Scientist: The target is a DUF559 domain-containing protein from Deinococcus: MRVIYSAALIQRAREGRQQPTPAERRLWLNFLRGHPARFRRQVPVMGYILDFYSPSARLCLELDGQTHDGAAAQAYDAERTRQLEAAGIRVVRFTNADVLGNLEGVCVKIELALQGEVVSLTRM

The starting nanobody, numbered sequentially along its chain, is: QLQLQESGPGLVKPSETLSLTCTVSGGPVLSRGYASGWIRQPPGKGLEWIGHIFLSRYTLYNPSLENRVTISVDTSKNQFSLKLSSVTAADTAVYYCARSRLSADRPATPDVRGQGTLVTVSS

Computed backbone of the complex, before any changes:
């Protein structure tokens, strides 16, 4: 099986980077843009567009809005996460409300994820 | 057994830069699950966080101070430092260096703190 990135997928990734949501803009400008893990925005990977991705950490950060409620949307998101994780990419999700209202907490969660911690940590 | 000790001038003139160093012993200056940082307590007021440096070397500052503050680390000396520029009398406070346990659910709370050093901003 070959992976083909269509021109439409590449264009949607470029457009997403040009028109970020308020939460995406806040997280990017205040934390991710200068981060040593070298996050990139709206990255096409395996046929998905990832909100933020660090290749060196193999860490994907997703900002979830309220646009995909329901069982079908939840199944799609679970399959997306499963496929990315099978390829060795960790996915960490935040709500837009957390980014807009608790950026410090979001930044701490990202730092813990970069250290290899699970967001709901049980220390070993 | 981890110990933190602040050092630096206790008197700084207005408009100048406050500079403090924290020397860490009994453990590494940066460690997994923690952040190293600075807090202060102005006279008669509560504690105010200034900023943290993470294991990644990224720094996160209190927004009210971020245009004047720099936190840096020197792992070869096992030290981290604070520089606060353009000081005024409002910056008079007891300054503490601290290691804070990171938590996704709660604000970072110091689990080890230095004894504190008073810095007075005065002509």
């Amino acid at each position: 099986m070959r992976v083909i990135y269509s021109a439409a997928l590449i264009q949607r990734a470029r457009e997403g980077r040009q028109q970020p949501t308020p939460a995406e803009r806040r997280l990017w400008l205040n934390f991710l843009r200068g981060h040593p893990a070298r996050f990139r925005r709206q990255v096409p990977v395996m046929g998905y567009i990832l909100d933020f991705y660090s290749p060196s950490a193999r860490l994907c950060l997703e900002l979830d809005g309220q646009t995909h409620d329901g069982a079908a949307a939840q199944a799609y998101d679970a399959e997306r996460t499963r496929q990315l994780e099978a390829a060795g990419i960790r996915v960490v999700r935040f709500t837009n409300a957390d980014v807009l209202g608790n950026l410090e907490g979001v930044c701490v969660k990202i730092e813990l994820a970069l250290q290899g911690e699970v967001v709901s940590l049980t220390r070993m | 057994q981890l110990q933190l000790q602040e050092s630096g001038p206790g008197l700084v003139k207005p408009s100048e830069t406050l500079s403090l160093t924290c020397t860490v012993s009994g453990g590494p200056v940066l460690s997994r699950g923690y952040a190293s940082g600075w807090i202060r307590q102005p006279p008669g007021k509560g504690l105010e966080w200034i900023g943290h440096i993470f294991l990644s070397r990224y720094t996160l500052y209190n927004p009210s101070l971020e245009n004047r503050v720099t936190i840096s680390v020197d792992t070869s000396k096992n030290q981290f430092s604070l520089k606060l520029s353009s000081v005024t009398a409002a910056d008079t406070a007891v300054y503490y260096c601290a290691r804070s346990r990171l938590s996704a659910d709660r604000p970072a709370t110091p689990d080890v703190r230095g004894q504190g050093t008073l810095v007075t901003v005065s002509s």

Colleague: All structures and binding effects here are computed rather than measured.

Scientist: What does L60N do in the binder's CDR2?

Colleague: It gives a poorer predicted binder. L60 rests against the target's E104, whereas the asparagine variant cannot be placed reliably on the target. Leucine's nonpolar surface may be needed here, though there are no dependable new contacts to compare. L60 stays.

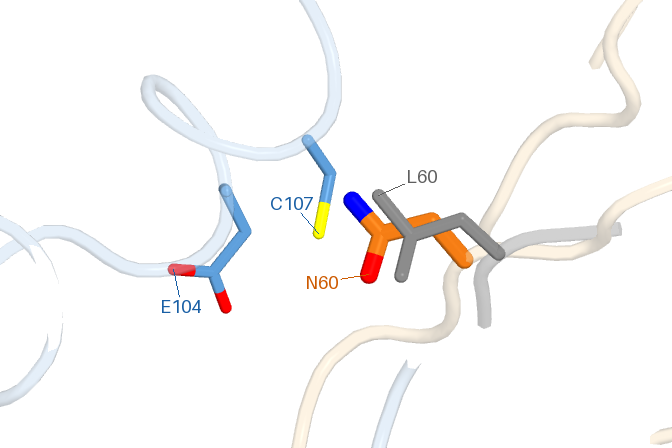
L60N near target E104 and C107, with the old side chain in gray, the new one in orange and target residues in blue. Dashes in these pictures mark polar contacts in a single prediction; only those that persist from model to model count as bonds in the text.

Scientist: What about G33K+A108S, in CDR1 and CDR3?

Colleague: The modelled interface improves. K33 keeps glycine's backbone hydrogen bond to target Q115 and adds packing and a salt bridge with target E117. Binder position 108 goes from no lasting contact to grazing target V108. Meanwhile, binder Y58 gains contact with target G34 and loses its hydrogen bond to the backbone of target N30. The new charge pair is a plausible cause, but the substitutions come together, so neither can take the credit. Both carry forward.

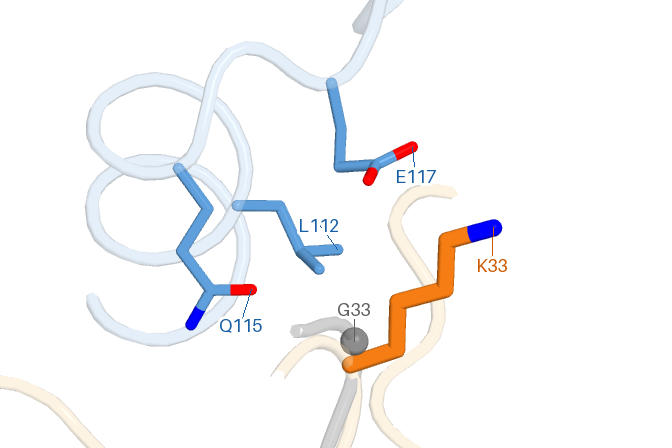
G33K with target L112, Q115 and E117.

Scientist: How does R32Y fare in CDR1?

Colleague: It is inferior by the score to the best design so far. R32 lies against target Q115, hydrogen-bonds to its backbone and forms a salt bridge with target E117. Tyrosine retains only the packing, and binder K33 also stops packing against E117. A neutral ring seems a poor replacement for a long, positive side chain beside this glutamate, so R32 remains.

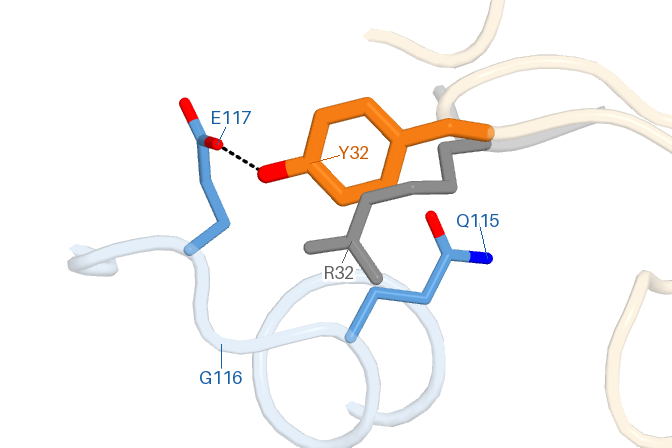
R32Y with target Q115, G116 and E117.

Scientist: And P107G, in CDR3?

Colleague: That variant is more likely to bind, by the model. Proline has no consistent contact with the target, and glycine only brushes target V108, but the neighbouring binder residue S108 gains a hydrogen bond to target E104. Proline restricts the backbone while glycine frees it, so the loop may settle more comfortably against the target helix. G107 joins the best design so far.

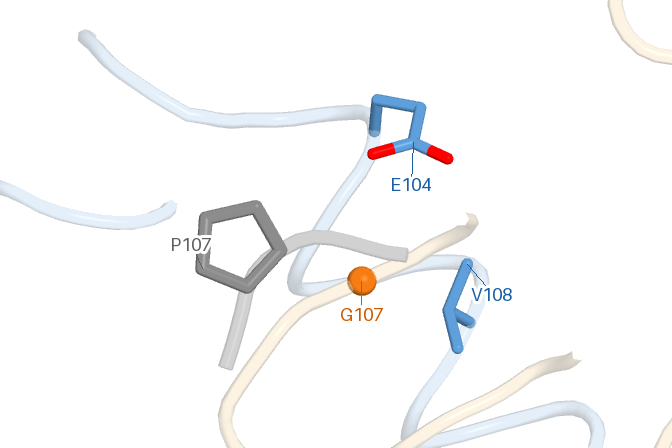
P107G with target E104 and V108.

Scientist: What happens with Y58N in CDR2?

Colleague: It is a far better predicted binder and carries forward. Y58 lies against target F31, H35 and P36, with a hydrogen bond to the target's N30 backbone that comes and goes between models. N58 keeps the H35 and P36 contacts and bonds to the F31 backbone instead. Binder F54 and L60 now reach F31 too, and the backbone of binder S108 bonds to target E104. The small amide probably suits this target loop while letting its neighbours move closer.

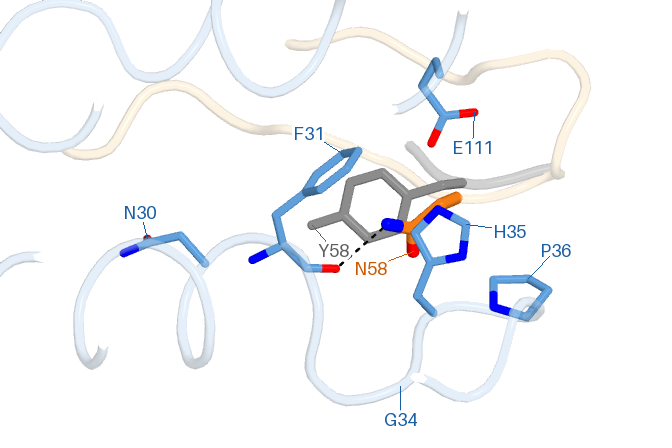
Y58N with target N30, F31, G34, H35, P36 and E111.

Scientist: How does S108I compare, back in CDR3?

Colleague: The score is about the same. Isoleucine keeps the backbone hydrogen bond to target E104 and trades serine's side-chain bond for packing against target E104 and V108. Nonpolar contact apparently makes up for the polar one, suggesting that the hydroxyl is not essential. The design keeps S108.

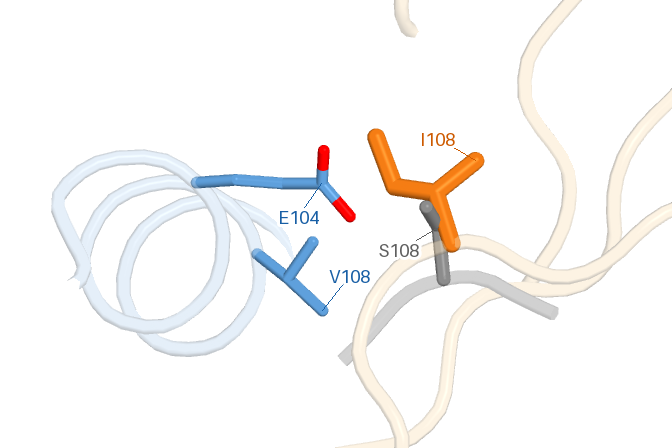
S108I with target E104 and V108.

Scientist: What is the effect of S56E in CDR2?

Colleague: The modelled interface deteriorates sharply. S56 hydrogen-bonds to target E111, whereas E56 finds no stable partner and the binder adopts a different pose. A longer, negative side chain would probably both crowd and repel E111 in the original arrangement. Serine is retained.

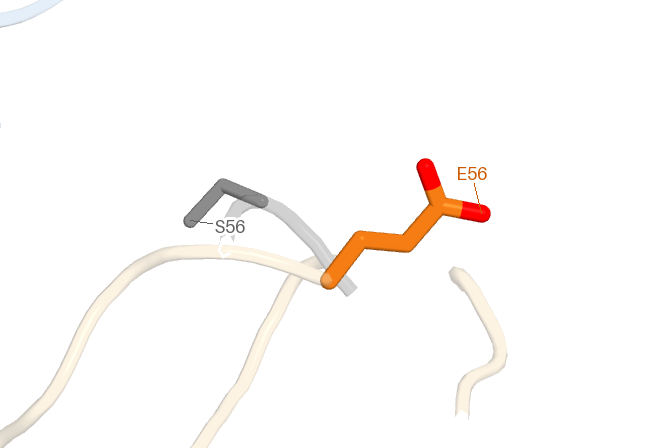
S56E, with the old binder laid onto the new pose and no target residue near enough to draw.

Scientist: And F54L, in the same loop?

Colleague: By the model, it is far less likely to bind. Leucine touches the same target residues as phenylalanine, F31 and E111, but binder L60 loses its contact with F31. The broad aromatic ring may hold this nonpolar cluster together, although the contacts alone hardly explain so large a drop. F54 stays.

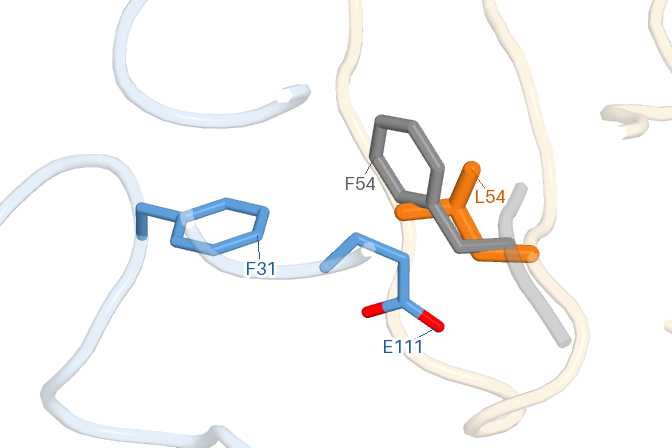
F54L with target F31 and E111.

Scientist: What does the round with H52S show?

Colleague: Predicted binding is essentially unchanged. H52, in CDR2, only skims target E104, and serine makes no persistent contact. The backbone hydrogen bond from binder S108 to E104 also disappears at no evident cost, so neither it nor the histidine seems critical. H52S is not carried forward.

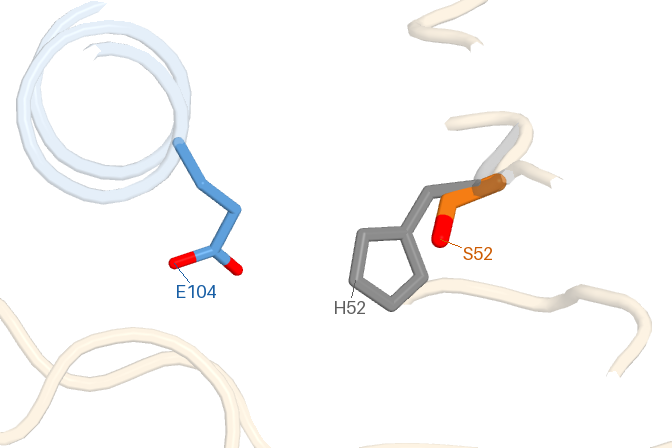
H52S with target E104.

Scientist: What about N58I in CDR2?

Colleague: It is inferior by the score. Isoleucine sits against target F31, H35 and P36, but its side chain cannot make asparagine's hydrogen bond to the F31 backbone. Binder W49 and H52 gain packing with target E104, as does binder F54 with target V108. However, binder L55 loses target Q115 and binder L60 loses target F31. Taken with the tyrosine result, this suggests that the site prefers a compact hydrogen-bonding group. N58 remains.

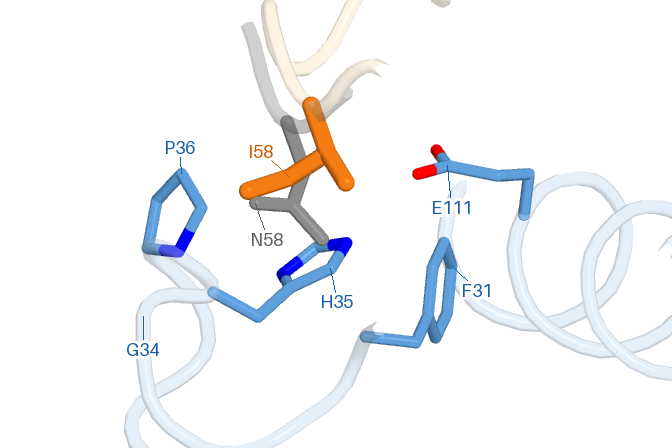
N58I with target F31, G34, H35, P36 and E111.

Scientist: How does R32H+H52R do?

Colleague: It is about as likely to bind as the best design so far, by the model. H32 packs against target Q115 and E117 and hydrogen-bonds to E117, but lacks arginine's salt bridge and its bond to the Q115 backbone. R52 turns a glancing contact with target E104 into a salt bridge, while binder S108 loses its backbone bond there. A gain may offset a loss, or both substitutions may be neutral. Neither is adopted.

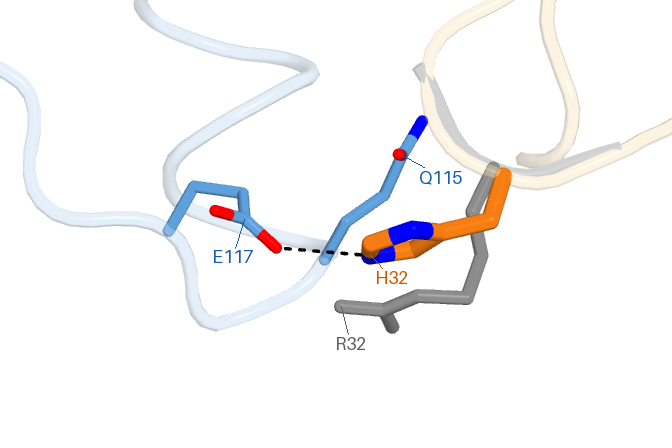
R32H with target Q115 and E117.

Scientist: And R32Y+D105Y?

Colleague: The pair makes a poorer predicted binder. Y32 rests on target Q115 and this time hydrogen-bonds to target E117, but again lacks the salt bridge and the Q115 backbone bond. In CDR3, D105 has no regular partner and Y105 merely grazes target S120. The decline resembles that of R32Y alone, though the share due to D105Y is unknown. Both are left out.

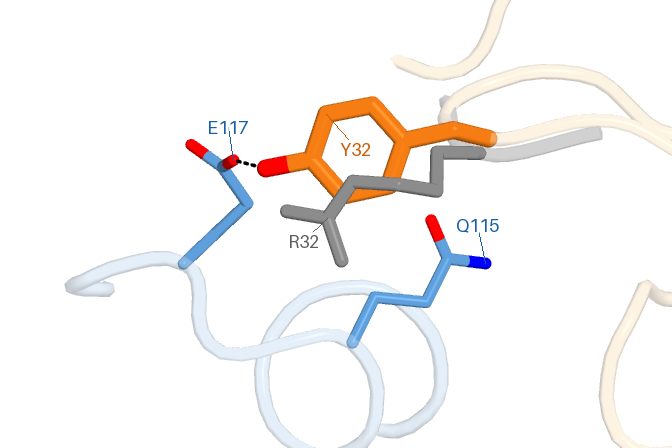
R32Y with target Q115 and E117.

Scientist: What comes of S56N+G107P?

Colleague: This variant is far inferior by the score. Beforehand, S56 bonds to target E111 and G107 lightly touches target E104 and V108. Afterwards, the binder's placement is too uncertain to read contacts from. Restoring proline reverses an earlier favorable substitution, and asparagine may fit poorly beside E111, but this round cannot separate the effects. S56 and G107 stay.

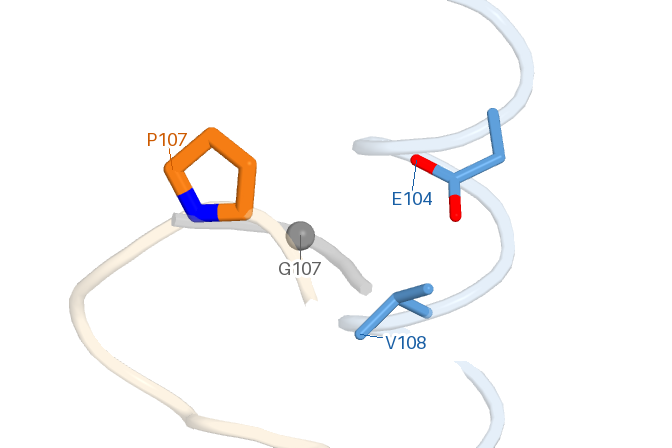
G107P with target E104 and V108, the variant laid onto the earlier design's pose.

Scientist: What does L102V do in CDR3?

Colleague: The modelled interface deteriorates. Leucine spans target V108 and L112, a turn apart on a helix, while valine reaches only V108. Both side chains are hydrophobic, so the likely difference is valine's shorter reach. L102 is kept.

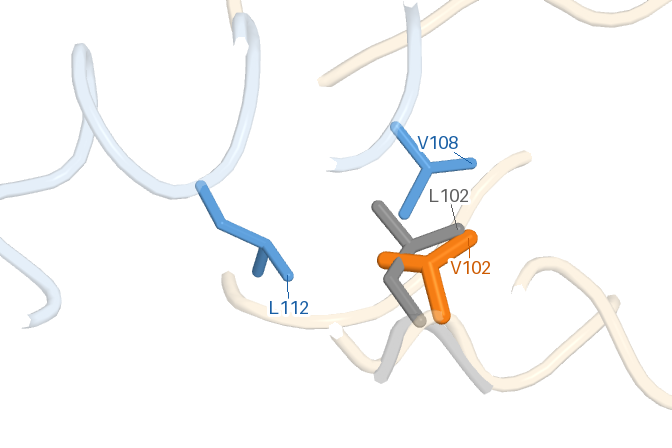
L102V with target V108 and L112.

Scientist: And its neighbour, S103R?

Colleague: The score holds about level. Serine and arginine alike make only faint contact with target V108 and L112. Tolerance of such a change in size and charge suggests that this side chain contributes little to the interface. The design keeps S103.

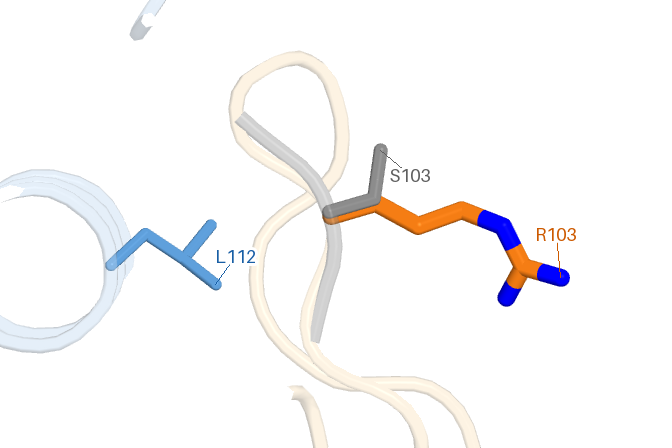
S103R with target L112.

Scientist: How does S108D fare?

Colleague: The model rates it less likely to bind. S108 hydrogen-bonds to target E104 through both backbone and side chain. Aspartate loses those bonds and puts a negative charge beside the glutamate. Since the bulkier isoleucine is tolerated here, repulsion is a likelier cause than size. S108 stays.

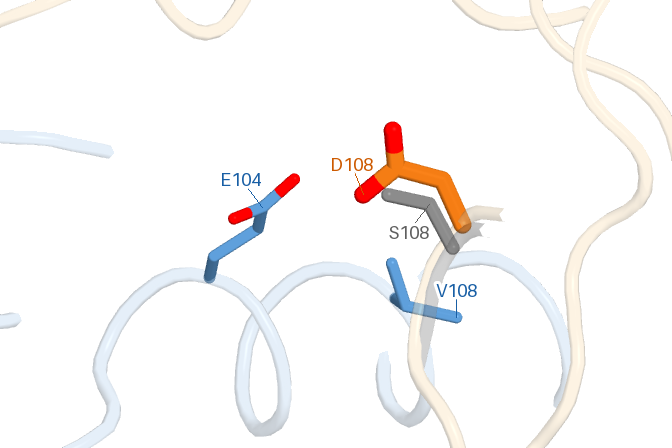
S108D with target E104 and V108.

Scientist: Which design is best overall?

Colleague: The one carrying G33K+Y58N+P107G+A108S. It is a far better predicted binder than the start, and its interface is modelled with confidence. Its sequence is: QLQLQESGPGLVKPSETLSLTCTVSGGPVLSRKYASGWIRQPPGKGLEWIGHIFLSRNTLYNPSLENRVTISVDTSKNQFSLKLSSVTAADTAVYYCARSRLSADRGSTPDVRGQGTLVTVSS

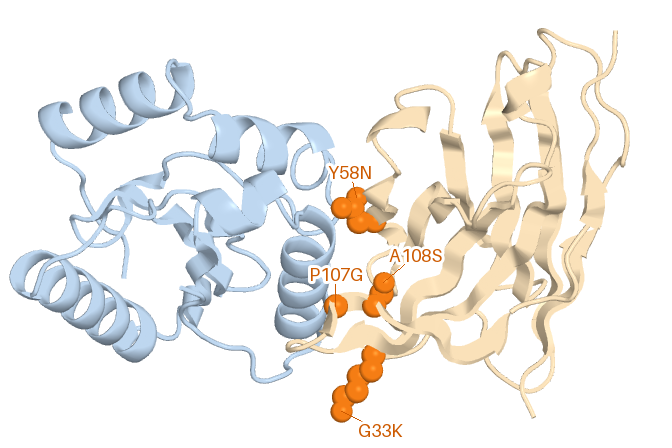
The final complex, with the target in pale blue, the binder in pale orange and side chains that differ from the start as orange spheres.

Scientist: What does this target want from a binder?

Colleague: In CDR1, the predictions favor long, positive side chains, R32 and K33, which pair with target E117 while hydrogen bonds engage target Q115. In CDR2, they favor a compact amide at 58 for the target's F31 backbone, with aromatic F54 and nonpolar L60 gathered around F31. Small, polar S56 bonds to target E111, and binder L55 rests on target Q115.

In CDR3, they favor leucine's reach at 102 across target V108 and L112, with binder A104 against target K109, flexible glycine at 107, and serine or isoleucine at 108 beside target E104. Binder positions 52 and 103 appear more tolerant.

The predictions argue against acidic residues at binder positions 56 and 108, which face target glutamates. They also disfavor tyrosine at 32, tyrosine or isoleucine at 58, asparagine at 60, proline at 107, and smaller nonpolar side chains at 54 or 102.